The target is YusV, a siderophore transport system ATP-binding protein from Bacillaceae.

Target sequence: MMELHNVSFSYSKQQPLIDKLSGSIRLGHITSIVGPNGSGKSTMLSLLARQLHVQQGYTTLYKKNIDTYSLKNWAKQLAIVYQQNDVAHEFTIKSLVKYGRFPYQNRFRSWKKEDEQAVEEALAMTGLDTMANKSLLQLSGGERQRVWLALSLAQQTPILLLDEPTTYLDLYHQFELLDLIEGLKREQGKTIVMVLHDLNQALQYSDDLWVMKEGSLVAAGNVQDVLTTSLVEDVFCVRARIDKGSEGTRPLLIPTGKVSREGV

Starting nanobody, numbered sequentially: QVQLVESGGGLVQAGGSLRLSCAASGIISIHYSMAWYRQDPGKQRALVARIFKAGATLYDDSVKGRFTISRDNAKNTVHLQMNSLKPEDTAVYYCNAEVMFLDLEYWGQGTQVTVSS

Computed backbone of the complex, before any changes:
């Protein structure tokens, strides 16, 4: 388990972004974080990744406070792919992906064959192996996103965080990415935590759901139990119905209209 | 090639002010924090202040209320406004940038701050 215990964070003492949040992330599962804009989703990912420092509470991984992990050991436990990524224009695909192996380097260990194998495997898994010598400047936004995913895969971490990984992709590439992520969980036992805006992507590709509103975790658990029409209406102010489909298939959420945020 | 270029150090009288600046280039990710550390003779570098990409800050207790760290993400610069300086603030100050999720850490060459009584 990765667990948060009464975690708080804000830039302002009068308006916390995250307020006394407790929750659990099951290892070896895909957990998606959903909620309205401004509910604290990306801030939550940053706290899980230790990119931000908690102001109250604490977070544990393997029953150990995450703040006690060395920087090097933390980078071997957890990788993150951000929504927006910039890089110097002189990088080739392979040269950038090699940075995923930096946590394994120190004054007593230099680049080894296992590092080369990790990079080549990451390039192959993301479909970038035939393009490895291309400059990042020659890539589409979707191809660039795959390079950052390949970098995170080269880290070979048990936990992968993804911040809105599908937002700037066309529909084909959204499915291609989500299928790859699901395969990482199924075939390698990876723990995946991702921020999604599309509730149907969360419904189809997640084991667990975290629903955030106004800096609080208002619902959490198995995605099919948590995602109800009343939750969607209350949290997202959207009327919807759920088409359950046949046995063994995932249900679909069908939005039907907006609801006033004040309630009438 | 990563470069951290510091400026703004020097000699100042007690009670005075200095503003340190550091410009970063070549870091592979935009998702990095920037910090100022100080080093006293014979000691390890100690954190003075850190600012995260999104603007959150962390200060050593000895400088709270006197020092302000700020960041211009468009120019990839960090600043340390040092007010009400004391002789014990005399040290070499180092700019730091950290890409925590990759265990990447970069340092400037340091700038001397000297506070005379």
């Amino acid at each position: 388990m990765m667990e948060l215990h009464n975690v708080s964070f804000s830039y302002s003492k009068q308006q916390p972004l995250i307020d006394k949040l407790s929750g659990s992330i099951r290892l070896g599962h895909i957990t998606s974080i959903v909620g309205p804009n401004g509910s604290g989703k990306s801030t939550m990912l940053s706290l899980l990744a230790r990119q931000l420092h908690v102001q109250q509470g604490y977070t544990t991984l393997y029953k150990k406070n995450i703040d006690t992990y060395s920087l090097k050991n933390w980078a071997k436990q957890l990788a993150i792919v951000y929504q927006q990524n910039d890089v110097a224009h002189e990088f080739t695909i392979k040269s950038l992906v090699k940075y995923g192996r930096f946590p394994y380097q120190n004054r007593f260990r230099s680049w080894k064959k296992e590092d080369e194998q990790a990079v080549e495997e990451a390039l192959a898994m993301t479909g970038l192996d035939t393009m490895a010598n291309k400059s990042l400047l020659q890539l589409s936004g979707g191809e660039r996103q795959r390079v950052w995913l390949a970098l995170s895969l080269a880290q070979q971490t048990p936990i992968l965080l993804l911040d809105e990984p599908t937002t700037y992709l066309d529909l084909y590439h959204q499915f291609e990415l989500l299928d790859l992520i699901e395969g990482l969980k199924r075939e390698q036992g990876k723990t995946i935590v991702m921020v999604l805006h599309d509730l149907n992507q969360a419904l189809q590709y997640s084991d667990d759901l975290w629903v955030m509103k106004e800096g609080s975790l208002v619902a959490a658990g198995n995605v099919q139990d948590v995602l109800t029409t009343s939750l969607v209406e209350d949290v997202f102010c959207v009327r919807a119905r759920i088409d359950k489909g046949s046995e063994g298939t995932r249900p679909l959420l069908i939005p039907t209209g907006k609801v006033s945020r004040e309630g009438v | 090639q990563v470069q951290l270029v510091e400026s703004g150090g020097g000699l100042v009288q007690a009670g005075g002010s200095l503003r340190l600046s550091c410009a970063a280039s070549g870091i592979i990710s935009i998702h990095y924090s920037m910090a100022w550390y100080r080093q006293d003779p014979g000691k390890q570098r100690a954190l003075v202040a850190r600012i995260f990409k999104a603007g959150a800050t962390l200060y050593d207790d000895s400088v709270k209320g006197r020092f302000t760290i700020s960041r211009d993400n468009a120019k990839n610069t960090v600043h340390l406004q040092m007010n009400s300086l004391k002789p014990e603030d005399t040290a070499v100050y180092y700019c730091n940038a950290e890409v925590m999720f990759l265990d990447l850490e970069y340092w400037g060459q340091g700038t001397q701050v000297t506070v005379s009584s």

Every structure and binding outcome here comes from computed models of the complex, not from measurement.

Round 1: What happens when the nanobody has phenylalanine in place of Ser29, arginine in place of Ile30 and valine in place of Met100?

Result: Predicted affinity is far lower. The original residues meet target Trp148, Asp86 and the Arg50/Leu71 pair, respectively. The variant cannot be placed reliably, and no single substitution can be blamed.

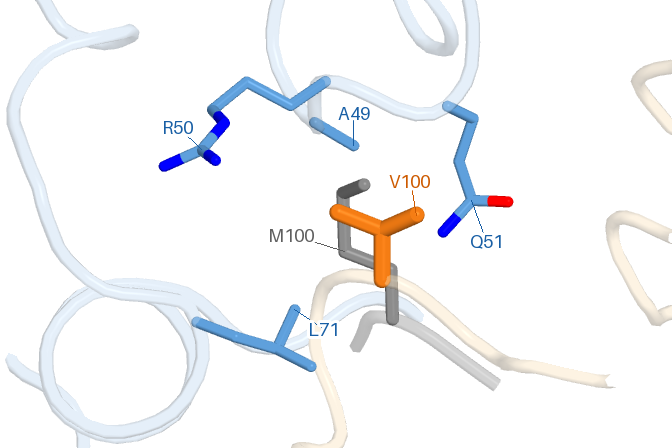
Valine in place of Met100, overlaid on the earlier pose near target Arg50 and Leu71, with the old side chain gray, the new one orange and target residues blue. Only one of the repeated predictions is pictured each time, with dashes for its possible hydrogen bonds; some don't hold up in repeat predictions, and the text doesn't count them.

Round 2: What about glycine in place of Leu104?

Result: The predicted effect is strongly negative. Leu104 rests against target Tyr99 and Phe102. The variant's pose is uncertain, but glycine probably leaves these rings without a hydrophobic partner.

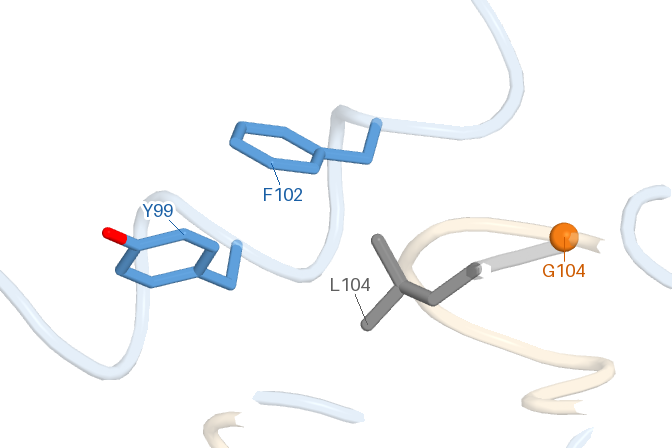
Glycine in place of Leu104, beside target Tyr99 and Phe102.

Round 3: How does leucine in place of Ile28 fare?

Result: This variant is much less likely to bind, by the model. Ile28 nestles against target Phe91, Leu96 and Tyr99, whereas leucine yields no dependable pose. Both are similarly hydrophobic, so the position of the branch may matter.

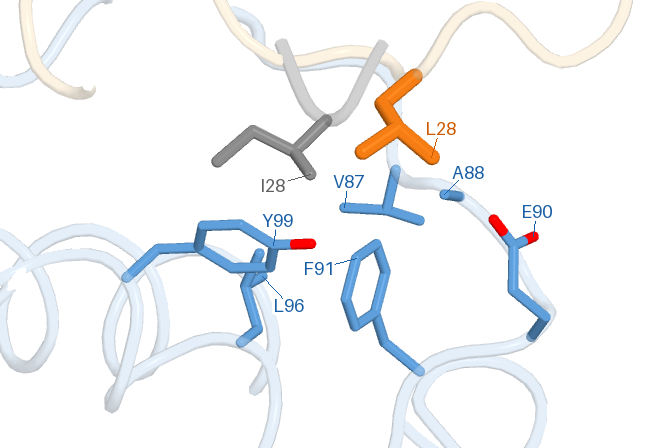
Leucine in place of Ile28, near target Phe91, Leu96 and Tyr99.

Round 4: What comes of glycine in place of Ile28, leucine in place of Gly55 and methionine in place of Phe101?

Result: The trio is predicted to be highly deleterious, so the starting design remains the incumbent. Gly55 grazes target Tyr11, while Phe101 lies against target Ile80 and Tyr82. No convincing pose emerges. Losing Ile28 is a plausible cause, given round 3, but the substitutions cannot be separated.

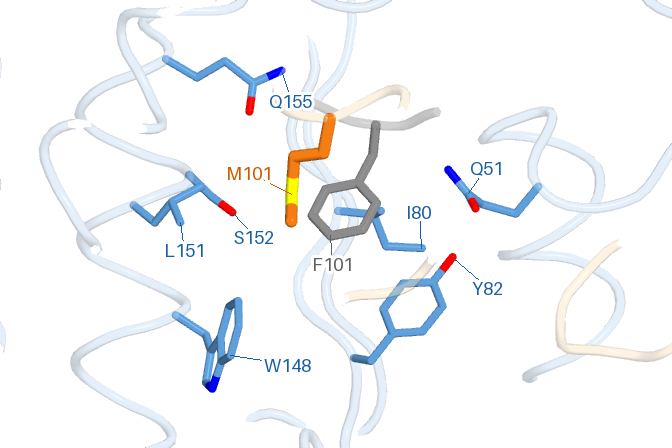
Methionine in place of Phe101, near target Ile80, Tyr82 and Gln155.

Round 5: What about tyrosine in place of Phe52, asparagine in place of Ala54 and serine in place of Phe101?

Result: Predicted affinity is higher, and all three carry forward. Tyr52 keeps an aromatic ring against target Gln51 and Leu52. Asn54 retains alanine's contact with target Tyr11, adds a hydrogen bond to it and reaches target Leu52. Ser101 gives up packing against target Ile80 and Tyr82 but preserves a backbone hydrogen bond to target Gln155. The new polar contact may help, though no substitution is tested alone.

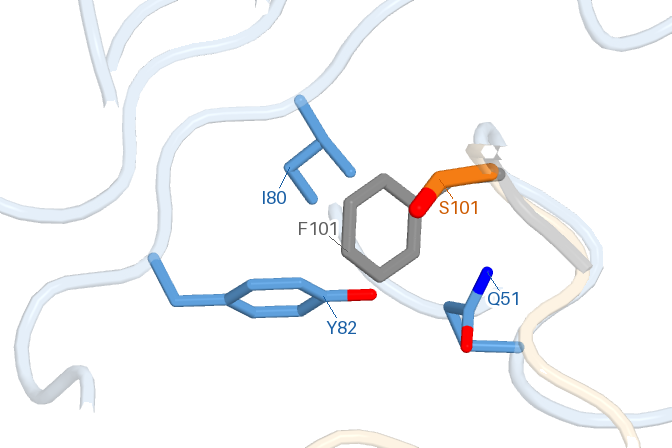
Serine in place of Phe101, near target Gln51, Ile80 and Tyr82.

Round 6: What does valine in place of Met100 do by itself?

Result: It is predicted to be beneficial and joins the incumbent. Methionine touches target Arg50, Leu71 and Trp74, and valine lets go of the tryptophan. A shorter, stiffer side chain may hold the remaining contacts with less flexibility to surrender.

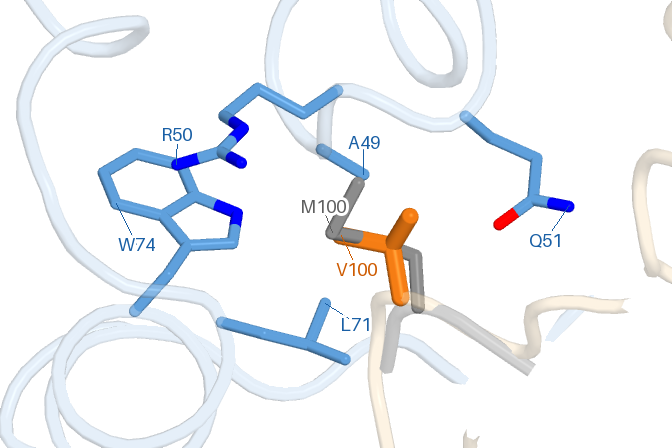
Valine in place of Met100, near target Arg50, Leu71 and Trp74.

Round 7: How about serine in place of Ile30?

Result: The substitution is predicted to be about neutral and is not kept. Isoleucine leans on target Asp86, while serine only brushes target Gln84, Asn85 and Asp86. This polar loop seems to gain little from a hydrophobic neighbor.

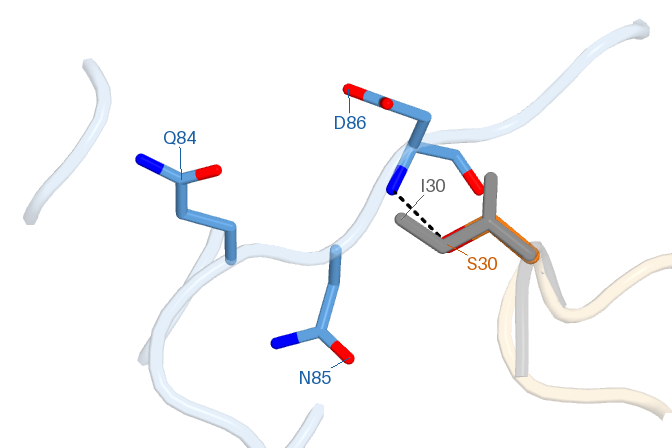
Serine in place of Ile30, beside target Gln84, Asn85 and Asp86.

Round 8: What follows from phenylalanine in place of the nanobody's Leu102?

Result: Predicted affinity is much lower. Leucine makes only light contacts in the incumbent, whereas the ring presses against target Trp148 and Leu151. Meanwhile, nanobody Ile28 loses target Leu96, and nanobody Asp103 loses target Phe102. The extra bulk may nudge other parts of the interface apart.

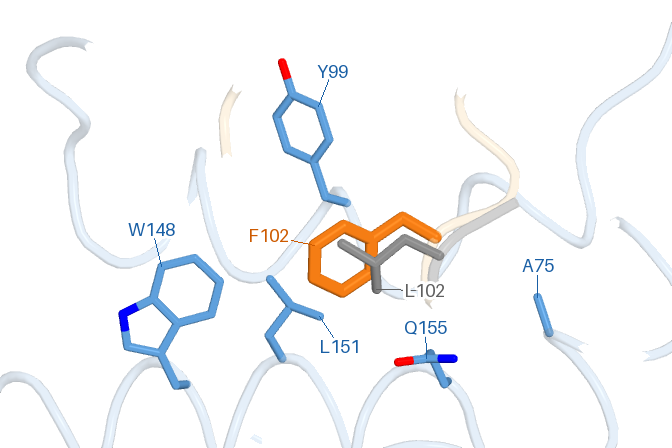
Phenylalanine in place of Leu102, near target Trp148, Leu151 and Gln155.

Round 9: What about leucine in place of His31, glutamine in place of Glu98 and aspartate in place of Glu105?

Result: By the model, this design is far less likely to bind. His31 sits against target Tyr82 and hydrogen-bonds to the backbone of target Gln84, which leucine's side chain cannot do. Glu98 contacts target Leu71, and Glu105 skims it. Without a trustworthy pose, the cause stays open.

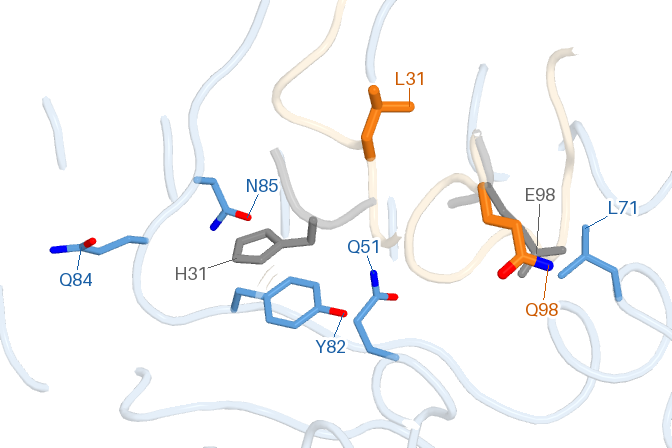
Leucine in place of His31 and glutamine in place of Glu98, overlaid on the earlier pose near target Leu71, Tyr82 and Gln84.

Round 10: How does glycine in place of Val100 fare?

Result: The predicted effect is negative, so valine stays. Packing against target Arg50 and Leu71 gives way to glancing contacts with target Gln51, Leu71 and Ala75. Together with round 6, this suggests a site suited to a compact side chain that still fills some space.

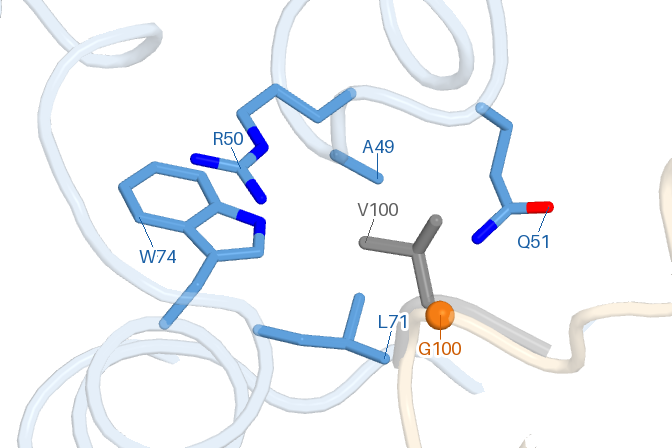
Glycine in place of Val100, near target Arg50, Gln51 and Leu71.

Round 11: What does tyrosine in place of Leu104 do?

Result: It is predicted to be strongly deleterious. The model finds no reliable arrangement to replace leucine's fit against target Tyr99 and Phe102. Since glycine also fares badly, a medium-sized aliphatic group seems to suit this spot.

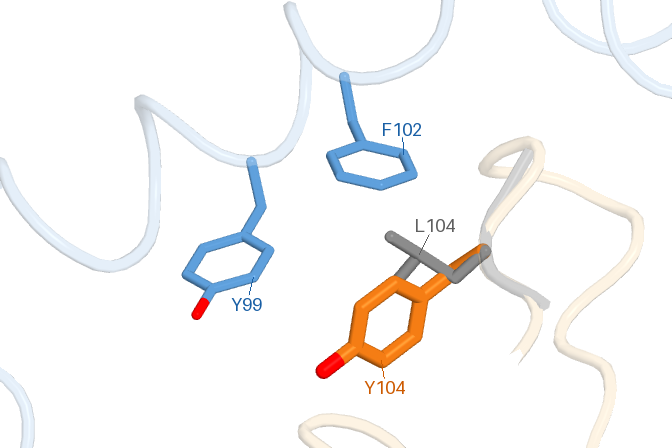
Tyrosine in place of Leu104, beside target Tyr99 and Phe102.

Round 12: What happens with glycine in place of Asp103?

Result: The design is more likely to bind, by the model, and becomes the incumbent. Aspartate contacts target Leu71, Phe102 and Pro103, forms a salt bridge with target Lys72 and hydrogen-bonds to that lysine's backbone. Glycine merely grazes this patch. Nanobody Asn54 also loses target Leu52, and nanobody Leu104 loses target Tyr99. The contacts do not explain the gain; perhaps glycine relaxes the loop or avoids the cost of burying a charge.

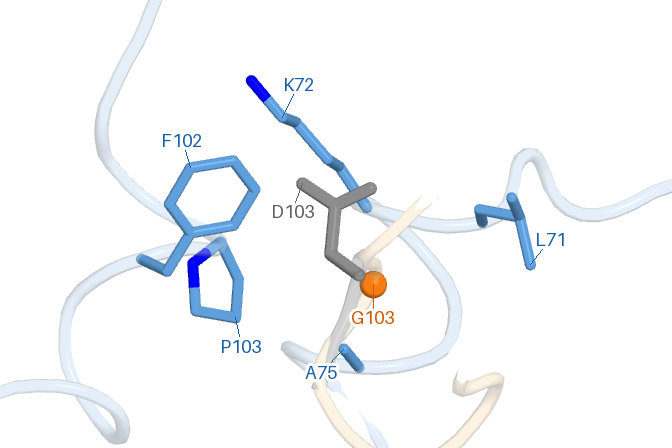
Glycine in place of Asp103, near target Leu71, Lys72, Phe102 and Pro103.

Round 13: What about aspartate in place of Glu105 alone?

Result: Predicted affinity is essentially unchanged, and glutamate stays. Either acid rests against target Leu71, so length seems unimportant here. Nanobody Leu104 regains target Tyr99 without evident benefit.

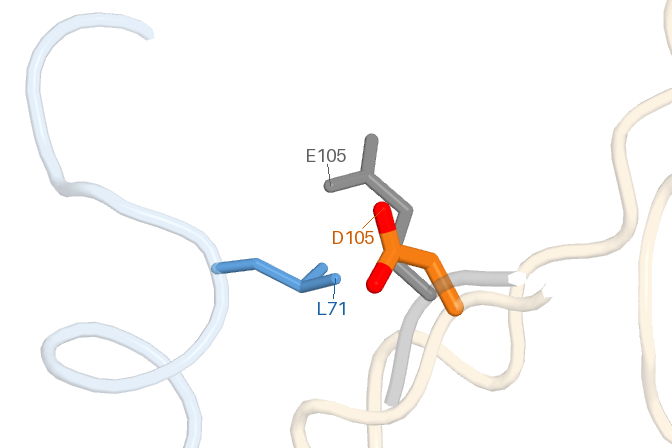
Aspartate in place of Glu105, beside target Leu71.

Round 14: What comes of leucine in place of His31, tyrosine in place of Lys53 and leucine in place of Val99?

Result: The predicted effect is negative, and the incumbent stands. Lys53 and Val99 have no consistent target contacts, whereas Tyr53 hydrogen-bonds to target Ser46 and meets target Leu52, and Leu99 brushes target Gln51. Leu31 stays against target Tyr82 and makes a backbone hydrogen bond to target Gln51, but lacks histidine's bond to target Gln84. That loss may outweigh the additions.

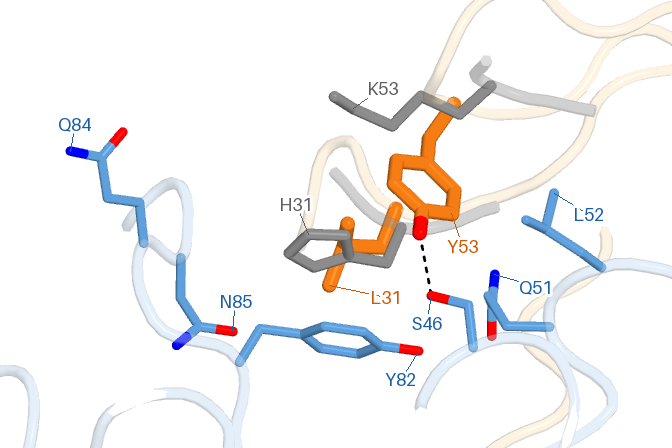
Leucine in place of His31 and tyrosine in place of Lys53, near target Ser46, Leu52, Tyr82 and Gln84.

Round 15: How does tyrosine in place of Lys53 fare alone?

Result: It is predicted to be roughly neutral and is not adopted. Neither residue engages the target consistently here. This points toward the substitutions at His31 or Val99 as the trouble in round 14, without separating them.

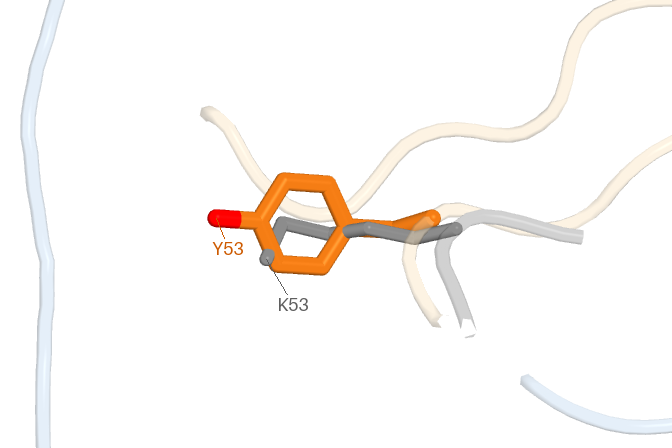
Tyrosine in place of Lys53, with no target residue close enough to draw.

The best design comes from round 12 and carries Tyr52, Asn54, Val100, Ser101 and Gly103. Its predicted affinity is far higher than the starting nanobody's, though confidence in the modelled interface is moderate.

Final sequence: QVQLVESGGGLVQAGGSLRLSCAASGIISIHYSMAWYRQDPGKQRALVARIYKNGATLYDDSVKGRFTISRDNAKNTVHLQMNSLKPEDTAVYYCNAEVVSLGLEYWGQGTQVTVSS

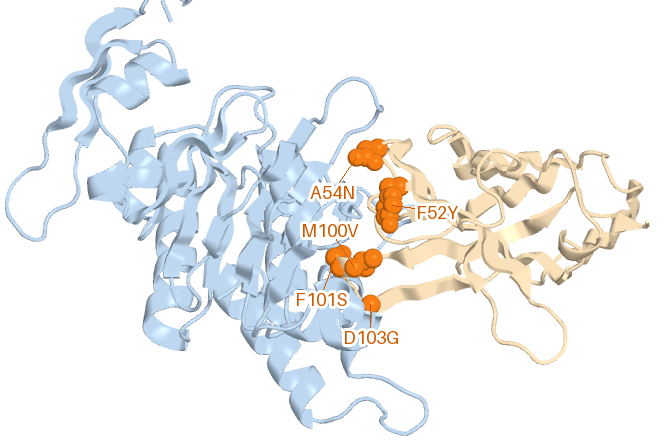
The final complex, with the target pale blue, the nanobody pale orange and side chains that differ from the start as orange spheres.

Against YusV, the predictions favor well-fitted aliphatic side chains: Ile28 against target Phe91 and Tyr99, Leu104 against target Phe102, and a compact Val100 against target Arg50 and Leu71. They prefer glycine to aspartate at nanobody position 103, despite the lost salt bridge.

As a group, they also favor aromatic Tyr52 along target Gln51 to His53, polar Asn54 at target Tyr11, and small Ser101 with its backbone bonded to target Gln155. His31 looks worth keeping for its hydrogen bond to target Gln84, although it is never changed alone. Nanobody positions 30, 53 and 105 tolerate the single substitutions tried. The predictions argue against an aromatic ring at nanobody position 102 or 104, glycine at 100 or 104, and even leucine in place of Ile28.